User: How does this antibody Fv sit on its target, DNA polymerase V from Verrucomicrobiota?

Target, possibly a single domain: MRLTPESLGISNRTACFAVRVRGSSMIGAGILDGDLALLEKKKPREGQIVAALIDGECTLKRLIWDSRLGHVLRSENPDFADLRPVQDLTVQGVLVAIVRKVE

Starting design: VH: EVQLQQSGAELVRPGASVKLSCTASGFDITDDYMHWVKQRPEQGLEWIGRIYPKHGQIEYDPSFQGKATITADTSSNTAYLELSSLTSEDTAVYYCTRLDPFYIEPDDYWGQGTSVTVSS VL: DIQMTQSPASLSASVGETVTITCRASGNIYRKLAWYQQKQGKSPQLLVYNADNLADGVPSRFSGSGSGTQYSLKINSLQPEDFGSYYCQHVGFIFRLTFGGGTKLEVK

Predicted complex (target, then binder):
Amino acid sequence: MRLTPESLGISNRTACFAVRVRGSSMIGAGILDGDLALLEKKKPREGQIVAALIDGECTLKRLIWDSRLGHVLRSENPDFADLRPVQDLTVQGVLVAIVRKVE
Amino acid sequence: EVQLQQSGAELVRPGASVKLSCTASGFDITDDYMHWVKQRPEQGLEWIGRIYPKHGQIEYDPSFQGKATITADTSSNTAYLELSSLTSEDTAVYYCTRLDPFYIEPDDYWGQGTSVTVSS
Amino acid sequence: DIQMTQSPASLSASVGETVTITCRASGNIYRKLAWYQQKQGKSPQLLVYNADNLADGVPSRFSGSGSGTQYSLKINSLQPEDFGSYYCQHVGFIFRLTFGGGTKLEVK
């Protein structure tokens, strides 16, 4: 089976991009260092994982609701509770797939 | 197609209250920020406040605390603005709007505005 | 809270002239700024988002620029339909909207 934007449910191919996952900030979501993350440029919804540009680096975070701060971004690592308000960074896109080479 | 349809013009007496409505079609207000904006004749845009209906969370500009009450009814897909203790300063056009808070795509919609006139 | 200072408050210009409207933010807004056009009796219409991205259908004579706290809207070679009011807008903390005071662009 060929992995294409259409086979992954992506409706706008020109809005898709990929990033290589670095580090452990998302291990609680089953996303590991070295994974290839496929993203779509679209409006995020609560509970989705997004790519965000922070200090010149693109990282993955989960979009959640905080009763005090509103929409915030959170690492999915139980050892860290790093909440970043979405107004302080640039959302690049929504995670739609993870590709991992299994060896 | 997204639309925000606002209720009709209001002519009201000082001291009364009025409740304006904004009904959305083409999207579900539950997962969106619904804003209210005031514009007095020949003047600029003033943010009143907004509601996020999914969590029932509301924010007001401090200058509208005690004046404005924002609510939403997700079953009718409608946001409301109630204005109390009306004075001539409340004579304005009131807009409802949905804006993209993430700045990813142009995804903003404005209602047509509701004129409120507070007669002496 | 971020405050937006827009200038000038009014501007007279002739068709064919180039004009620039500015907005200053009280703190860094990371290019998260929109420009709106409002014609008499109408709702605001989006021109520019993310400081320099034109909304669909907006003529290329409009351009936005800026970073940090200083932002501008430039209109090259004004057309008759460009006269009206202009507002900058920012979505801030806890999704508060902040508008500039507006610029009324009138024909000379």
């Amino acid at each position: 089976m060929r992995l294409t934007p259409e086979s992954l449910g992506i409706s706008n191919r020109t809005a898709c991009f990929a990033v290589r996952v670095r580090g452990s900030s998302m291990i609680g979501a089953g996303i590991l260092d070295g994974d290839l993350a496929l993203l779509e440029k679209k409006k995020p919804r609560e509970g989705q994982i997004v790519a965000a540009l922070i200090d010149g680096e693109c990282t993955l975070k989960r979009l959640i609701w905080d009763s005090r701060l509103g929409h915030v971004l959170r690492s999915e690592n139980p050892d860290f509770a790093d909440l970043r308000p979405v107004q302080d960074l640039t959302v690049q896109g929504v995670l739609v797939a993870i590709v991992r080479k299994v060896e | 197609e997204v639309q925000l349809q606002q209720s009709g013009a209001e002519l009201v007496r000082p001291g009364a209250s009025v409740k304006l409505s904004c009904t959305a079609s083409g999207f579900d207000i539950t997962d969106d920020y619904m804003h209210w904006v005031k514009q007095r004749p020949e003047q600029g845009l003033e943010w009143i406040g907004r509601i996020y209906p999914k969590h029932g969370q509301i924010e007001y500009d401090p200058s509208f605390q005690g004046k404005a009450t924002i609510t939403a009814d997700t079953s009718s897909n409608t946001a409301y603005l109630e204005l109390s203790s009306l004075t001539s300063e409340d004579t304005a056009v009131y807009y409802c709007t949905r804006l993209d808070p993430f700045y990813i795509e142009p995804d903003d919609y404005w209602g047509q505005g509701t004129s409120v006139t507070v007669s002496s | 809270d971020i405050q937006m200072t827009q200038s000038p408050a009014s501007l007279s210009a002739s068709v064919g002239e180039t004009v620039t409207i500015t907005c200053r933010a009280s703190g860094n807004i990371y290019r998260k700024l929109a420009w709106y056009q409002q014609k008499q009796g109408k709702s605001p219409q989006l021109l520019v988002y993310n400081a320099d991205n034109l909304a669909d259908g907006v003529p290329s004579r409009f351009s936005g620029s800026g970073s940090g706290t200083q932002y501008s809207l430039k209109i090259n070679s004004l057309q008759p339909e460009d006269f009206g009011s202009y507002y900058c807008q920012h979505v801030g903390f806890i999704f508060r909207l902040t508008f500039g005071g507006g610029t009324k662009l009138e024909v000379k």

Reply: All structures and outcomes here are computed, not measured. Numbering is sequential along each chain; HC and LC mark the antibody's heavy and light chains, and unlabelled residues are the target's.

HC Asp32 and HC Lys54 form salt bridges with Lys43 and Glu46. HC Tyr33 hydrogen-bonds to His71, while HC Tyr52 rests against Trp65 and His71. In CDR-H3, HC Phe102 and HC Ile104 meet a largely hydrophobic patch around Pro44 and Val91. CDR-L3 reaches Leu69, His71, Val86 and Gln87.

User: What does HC Tyr33Asn/Tyr52Phe/Arg98Ile do?

Reply: It ranks far worse than the start. The swaps remove a ring and a hydroxyl near His71, plus a positive charge near Lys43. No reliable pose emerges, so contacts cannot explain the loss.

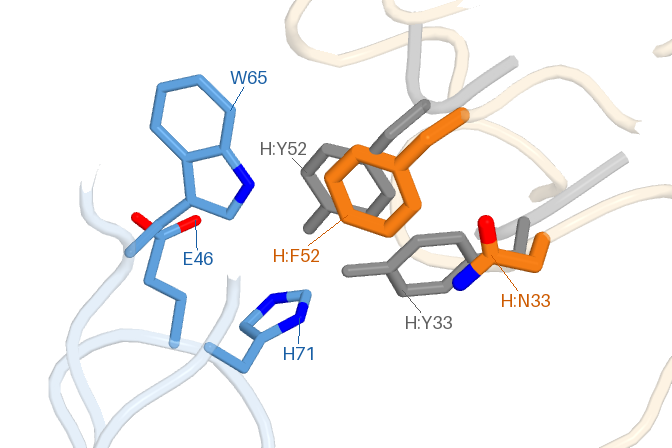
HC Tyr52Phe and HC Tyr33Asn with Glu46, Trp65 and His71, showing old side chains in gray, new ones in orange and target residues in blue. Throughout, dashed lines are the polar contacts of just the one model drawn; only those that persist from model to model count as bonds in the text.

User: And HC Tyr33Asn with LC Lys32Arg/Phe95Ala?

Reply: Predicted affinity decreases. The pose shifts, and LC Arg32 lacks the lysine's hydrogen bonds to the Val86 and Leu89 backbones. HC Asn33 and LC Ala95 make no lasting contact, perhaps being too short to replace the rings against His71.

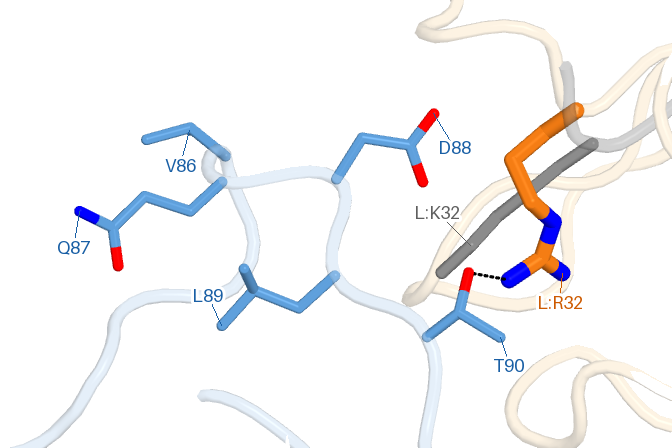
LC Lys32Arg beside the target stretch from Val86 to Thr90.

User: What about HC Tyr33Ile with LC Tyr30His/Phe95Met?

Reply: It ranks about level, so the start remains the incumbent. HC Ile33 trades His71 for Trp65, LC Met95 touches both, and LC His30 meets Asp88. New hydrophobic contact may offset what the two lost rings supplied at His71.

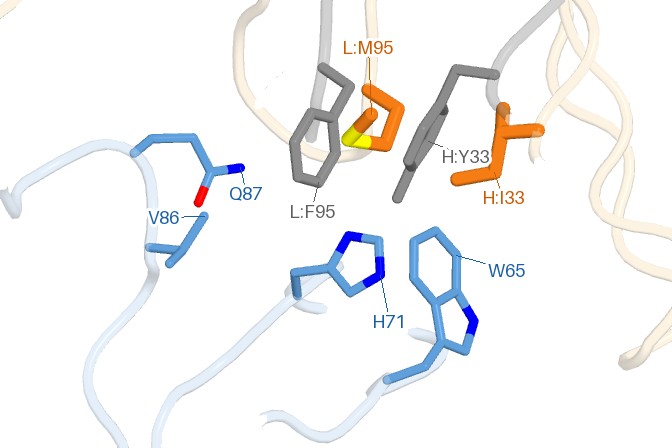
LC Phe95Met and HC Tyr33Ile with Trp65, His71, Val86 and Gln87.

User: How does LC Lys32Arg/Phe93Tyr/Ile94Val fare?

Reply: The modelled interface improves, making this the incumbent. In a shifted pose, both CDR-L3 residues leave Leu69. LC Tyr93 lies against His71, Pro85 and Leu89 and hydrogen-bonds to the His71 backbone, a bond phenylalanine's side chain cannot make. LC Val94 settles along Pro85 to Asp88, while LC Arg32 only grazes Asp88 and Thr90. HC Phe102 gains a backbone hydrogen bond with Val91. The three swaps share the credit.

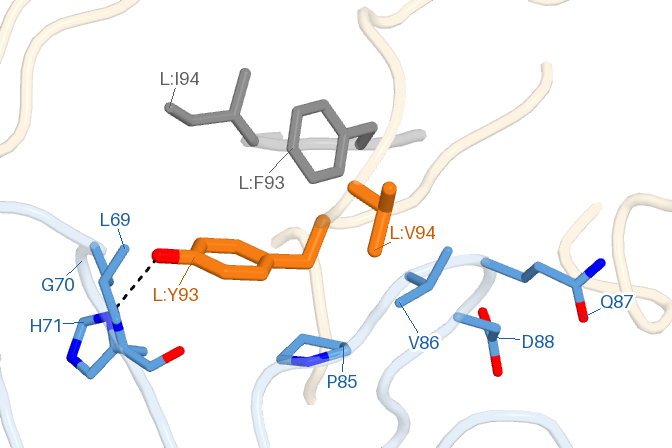
LC Phe93Tyr and LC Ile94Val with Leu69, His71 and Pro85 to Asp88, the old binder overlaid on the new pose.

User: What happens with HC Tyr33Leu and LC Arg32Lys/Tyr93Asn?

Reply: The modelled interaction gets much weaker. HC Leu33 and LC Asn93 both lose His71, the pose moves, and HC Phe102 loses its bond to Val91. LC Lys32 bonds to the Leu89 backbone again, but that apparently cannot make up for two lost tyrosines.

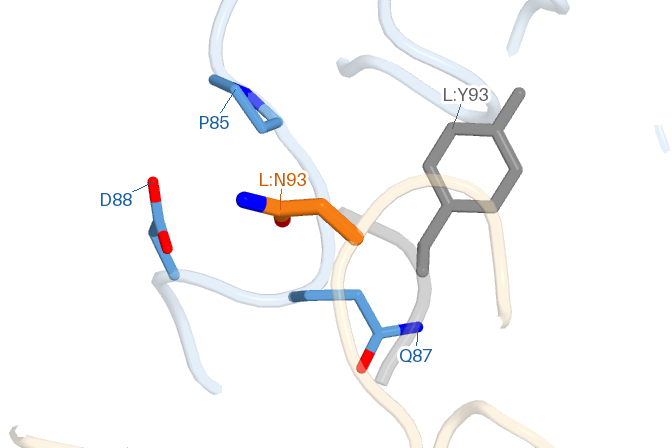
LC Tyr93Asn with Pro85, Gln87 and Asp88, the old binder overlaid on the new pose.

User: And HC Ile104Val with LC Gly92Ser?

Reply: This variant scores above the incumbent and replaces it. HC Val104 keeps the isoleucine's backbone bond with Val91 and its contact with Val91 and Gln92, but loses Thr90. Valine suits strand-like pairing, though so does isoleucine, and LC position 92 has no stable contact before or after. The contacts leave the gain unexplained.

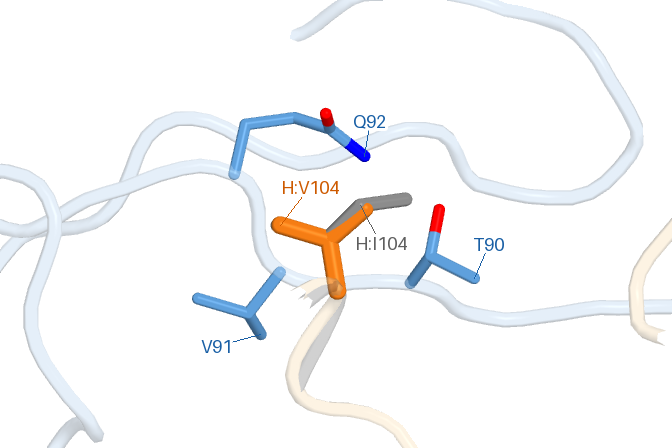
HC Ile104Val beside Thr90, Val91 and Gln92.

User: What of HC Tyr33Ser/Asp107Glu with LC Phe95Arg?

Reply: It ranks worse. HC Ser33 gives up the tyrosine's hold on His71, and HC Glu107 loses the aspartate's salt bridge with Lys43. LC Arg95 touches Gln87 as the phenylalanine did. The two losses are plausible causes, but neither is isolated.

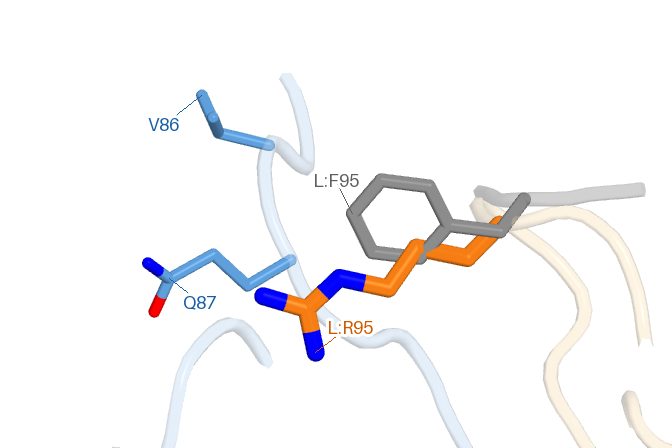
LC Phe95Arg with Val86 and Gln87.

User: How about HC Tyr33Asn with LC Val94Gln?

Reply: Predicted affinity decreases sharply. The longer, polar LC Gln94 leaves the Pro85 to Asp88 stretch and merely brushes Leu69. The pose shifts, and both HC Asn33 and LC Tyr93 lose His71. A compact hydrophobic residue may fit LC position 94 better, although the HC swap clouds that reading.

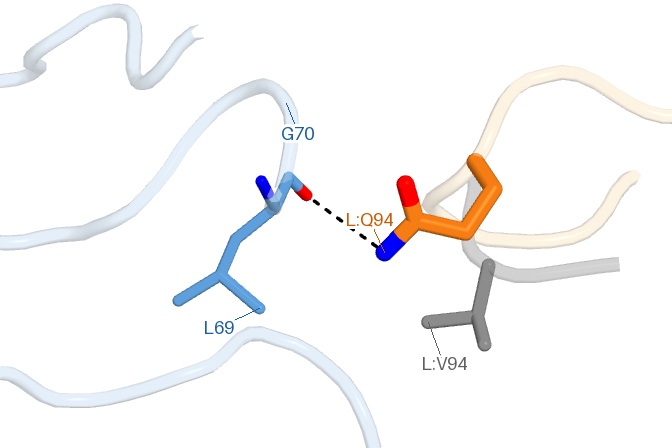
LC Val94Gln with Leu69 and Gly70, the old binder overlaid on the new pose.

User: And HC Asp107Glu with LC Arg31Asn?

Reply: The ranking is essentially unchanged, and the incumbent stays. LC position 31 has no stable contact either way. HC Glu107 again loses the Lys43 salt bridge, which therefore looks dispensable, perhaps because HC Asp32 also pairs with that lysine.

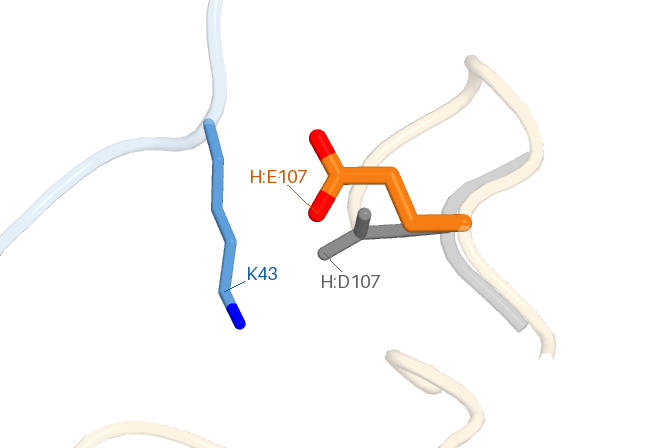
HC Asp107Glu with Lys43.

User: What does HC Asp32Ser/Phe102Asn/Asp107Glu do?

Reply: The modelled interface deteriorates greatly. HC Ser32 keeps only a hydrogen bond to Lys43, so two salt bridges go together. In a shifted pose, HC Asn102 retains the backbone bond with Val91 but loses the ring's packing against Leu63, His71, Leu89 and Val91. A small amide is probably a poor match for that hydrophobic surface.

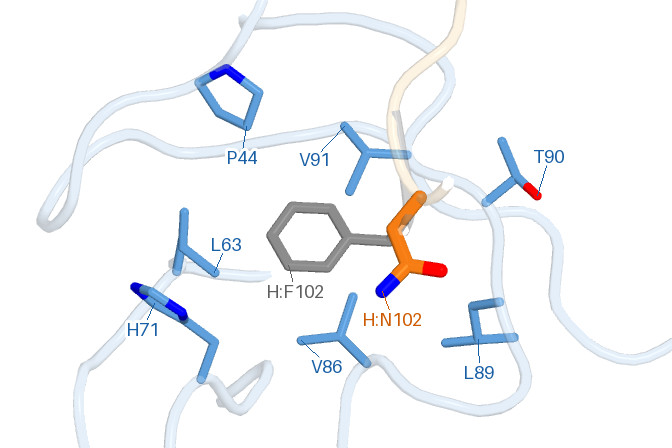
HC Phe102Asn with nearby target residues including Leu63, His71, Val86, Leu89 and Val91.

User: And HC Gln57Arg/Phe102Leu/Asp107Glu?

Reply: The modelled interaction gets stronger, and all three swaps carry forward. HC Leu102 loses Leu63 but keeps His71, Leu89 and the bond with Val91, suggesting that this site needs hydrophobic bulk more than a ring. HC Arg57 lies against Trp65 as the glutamine did, possibly adding a cation–π attraction. HC Glu107 only skims Lys43.

Elsewhere, the HC Asp31 backbone gains a hydrogen bond to Lys43, and LC Arg32 gains one to Thr90. HC Tyr33 loses His71, so that contact seems unnecessary here.

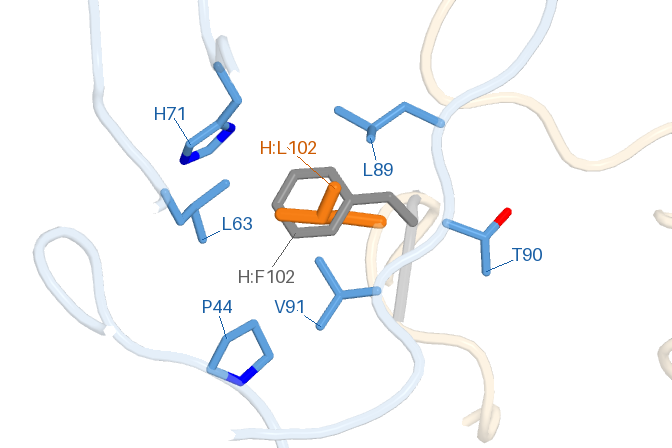
HC Phe102Leu with nearby target residues including Leu63, His71, Leu89 and Val91.

User: What about HC Tyr52Asp with LC Tyr30Arg/Phe95Leu?

Reply: It scores far below the incumbent. No dependable pose forms, so any reason is tentative. HC Tyr52 was bonding to Glu46 and touching Trp65 and His71, and an aspartate there might repel Glu46. Also gone are LC Tyr30, which covered Asp55, Gly56, Gln87 and Asp88, and the LC Phe95 ring against Gln87.

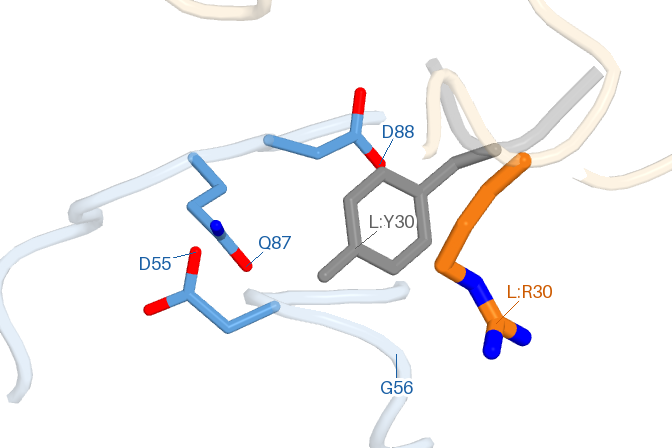
LC Tyr30Arg with Asp55, Gly56, Gln87 and Asp88, the variant overlaid on the earlier design's pose.

User: How does LC Val91Leu/Arg96Pro fare?

Reply: It ranks much worse. Neither position makes stable target contact before or after, yet LC Tyr93 loses its bond to the His71 backbone, and LC Tyr30 leaves Asp55 and Gly56. Proline's rigidity or leucine's extra bulk may distort the loop that presents LC Tyr93.

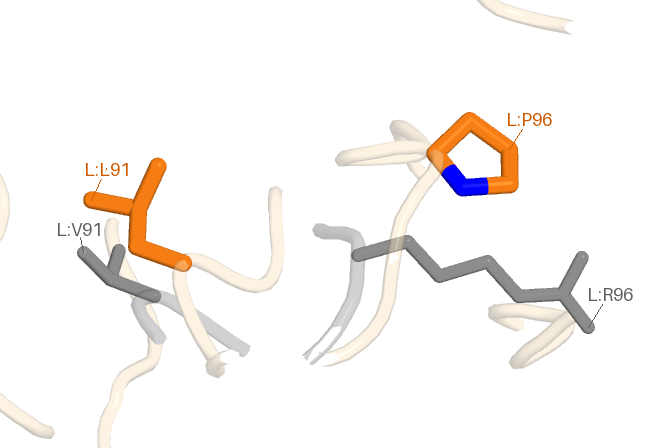
LC Val91Leu and LC Arg96Pro, with no target residue near enough to draw.

User: And HC Pro101Phe/Tyr103Glu with LC Arg32Thr?

Reply: There is a large decrease in predicted affinity. HC Tyr103 spanned Lys42, Lys43, Pro44 and Val91 and bonded to the Lys42 backbone; glutamate reaches only Lys43, despite its complementary charge. LC Thr32 trades Thr90 for Asp88, and HC Phe101 finds no stable partner. The pose shifts and HC Leu102 loses its Val91 bond, perhaps because the neighboring proline helped shape the loop.

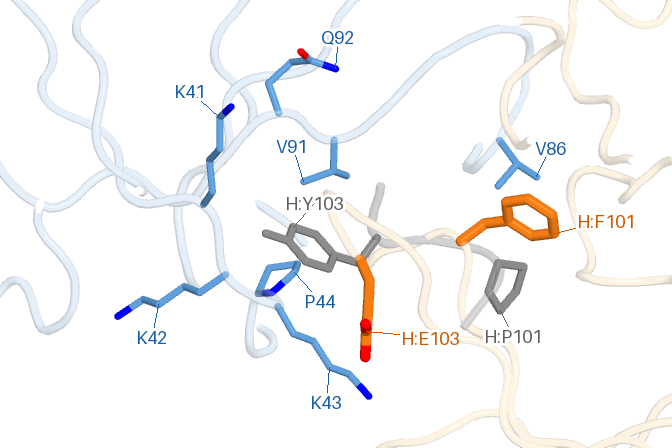
HC Tyr103Glu and HC Pro101Phe with target residues including Lys41 to Pro44, Val86 and Val91.

User: What happens with HC Asp31Ala/Tyr103Ile and LC Tyr30Asn?

Reply: The modelled interface deteriorates markedly. HC Ala31 preserves the backbone bond to Lys43, but HC Ile103 touches only that lysine, and LC Asn30 loses the tyrosine's contacts, including a hydrogen bond to Gln87. Neither replacement seems able to match tyrosine's broad face and hydroxyl.

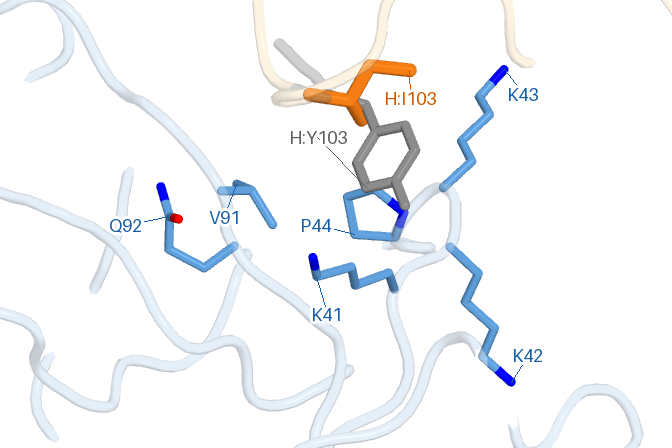
HC Tyr103Ile with Lys41 to Pro44, Val91 and Gln92.

User: Which design is best overall?

Reply: The one carrying HC Gln57Arg/Phe102Leu/Ile104Val/Asp107Glu and LC Lys32Arg/Gly92Ser/Phe93Tyr/Ile94Val. It ranks far better than the start, with a confidently predicted interface.

Final design: VH: EVQLQQSGAELVRPGASVKLSCTASGFDITDDYMHWVKQRPEQGLEWIGRIYPKHGRIEYDPSFQGKATITADTSSNTAYLELSSLTSEDTAVYYCTRLDPLYVEPEDYWGQGTSVTVSS VL: DIQMTQSPASLSASVGETVTITCRASGNIYRRLAWYQQKQGKSPQLLVYNADNLADGVPSRFSGSGSGTQYSLKINSLQPEDFGSYYCQHVSYVFRLTFGGGTKLEVK

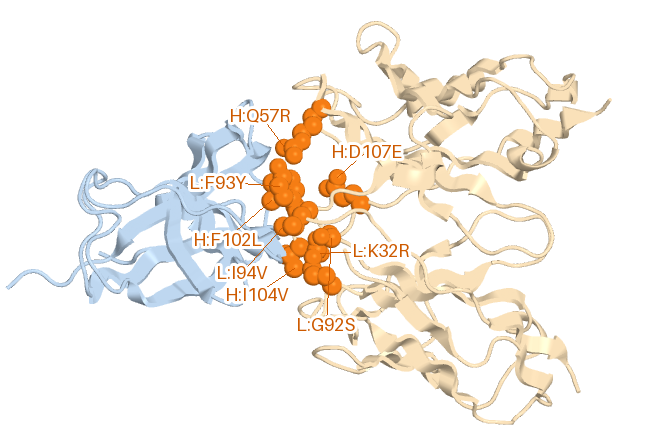
The final complex, with the target pale blue, the binder pale orange and side chains that differ from the start as orange spheres.

User: So what does this target want from a binder?

Reply: The predictions favor CDR-H3 backbone pairing with Val91, flanked by hydrophobic side chains at HC 102 and HC 104, here leucine and valine. They favor tyrosines that both cover surface and hydrogen-bond: HC Tyr103 at Lys42, HC Tyr52 at Glu46, LC Tyr93 at His71 and LC Tyr30 at Gln87. Compact LC Val94 suits the Pro85 to Asp88 stretch. Around the edge, HC Asp32 and HC Asp100 answer the charge of Lys43, HC Lys54 pairs with Glu46, HC Arg57 meets Trp65, and LC Arg32 bonds to Thr90.

They disfavor replacing those tyrosines, putting polar residues at HC 102 or LC 94, and disturbing likely loop supports such as LC Val91 and LC Arg96. Small polar residues at HC 33 also appear only in variants that rank worse. Every variant combines swaps, so each single-position preference remains an inference.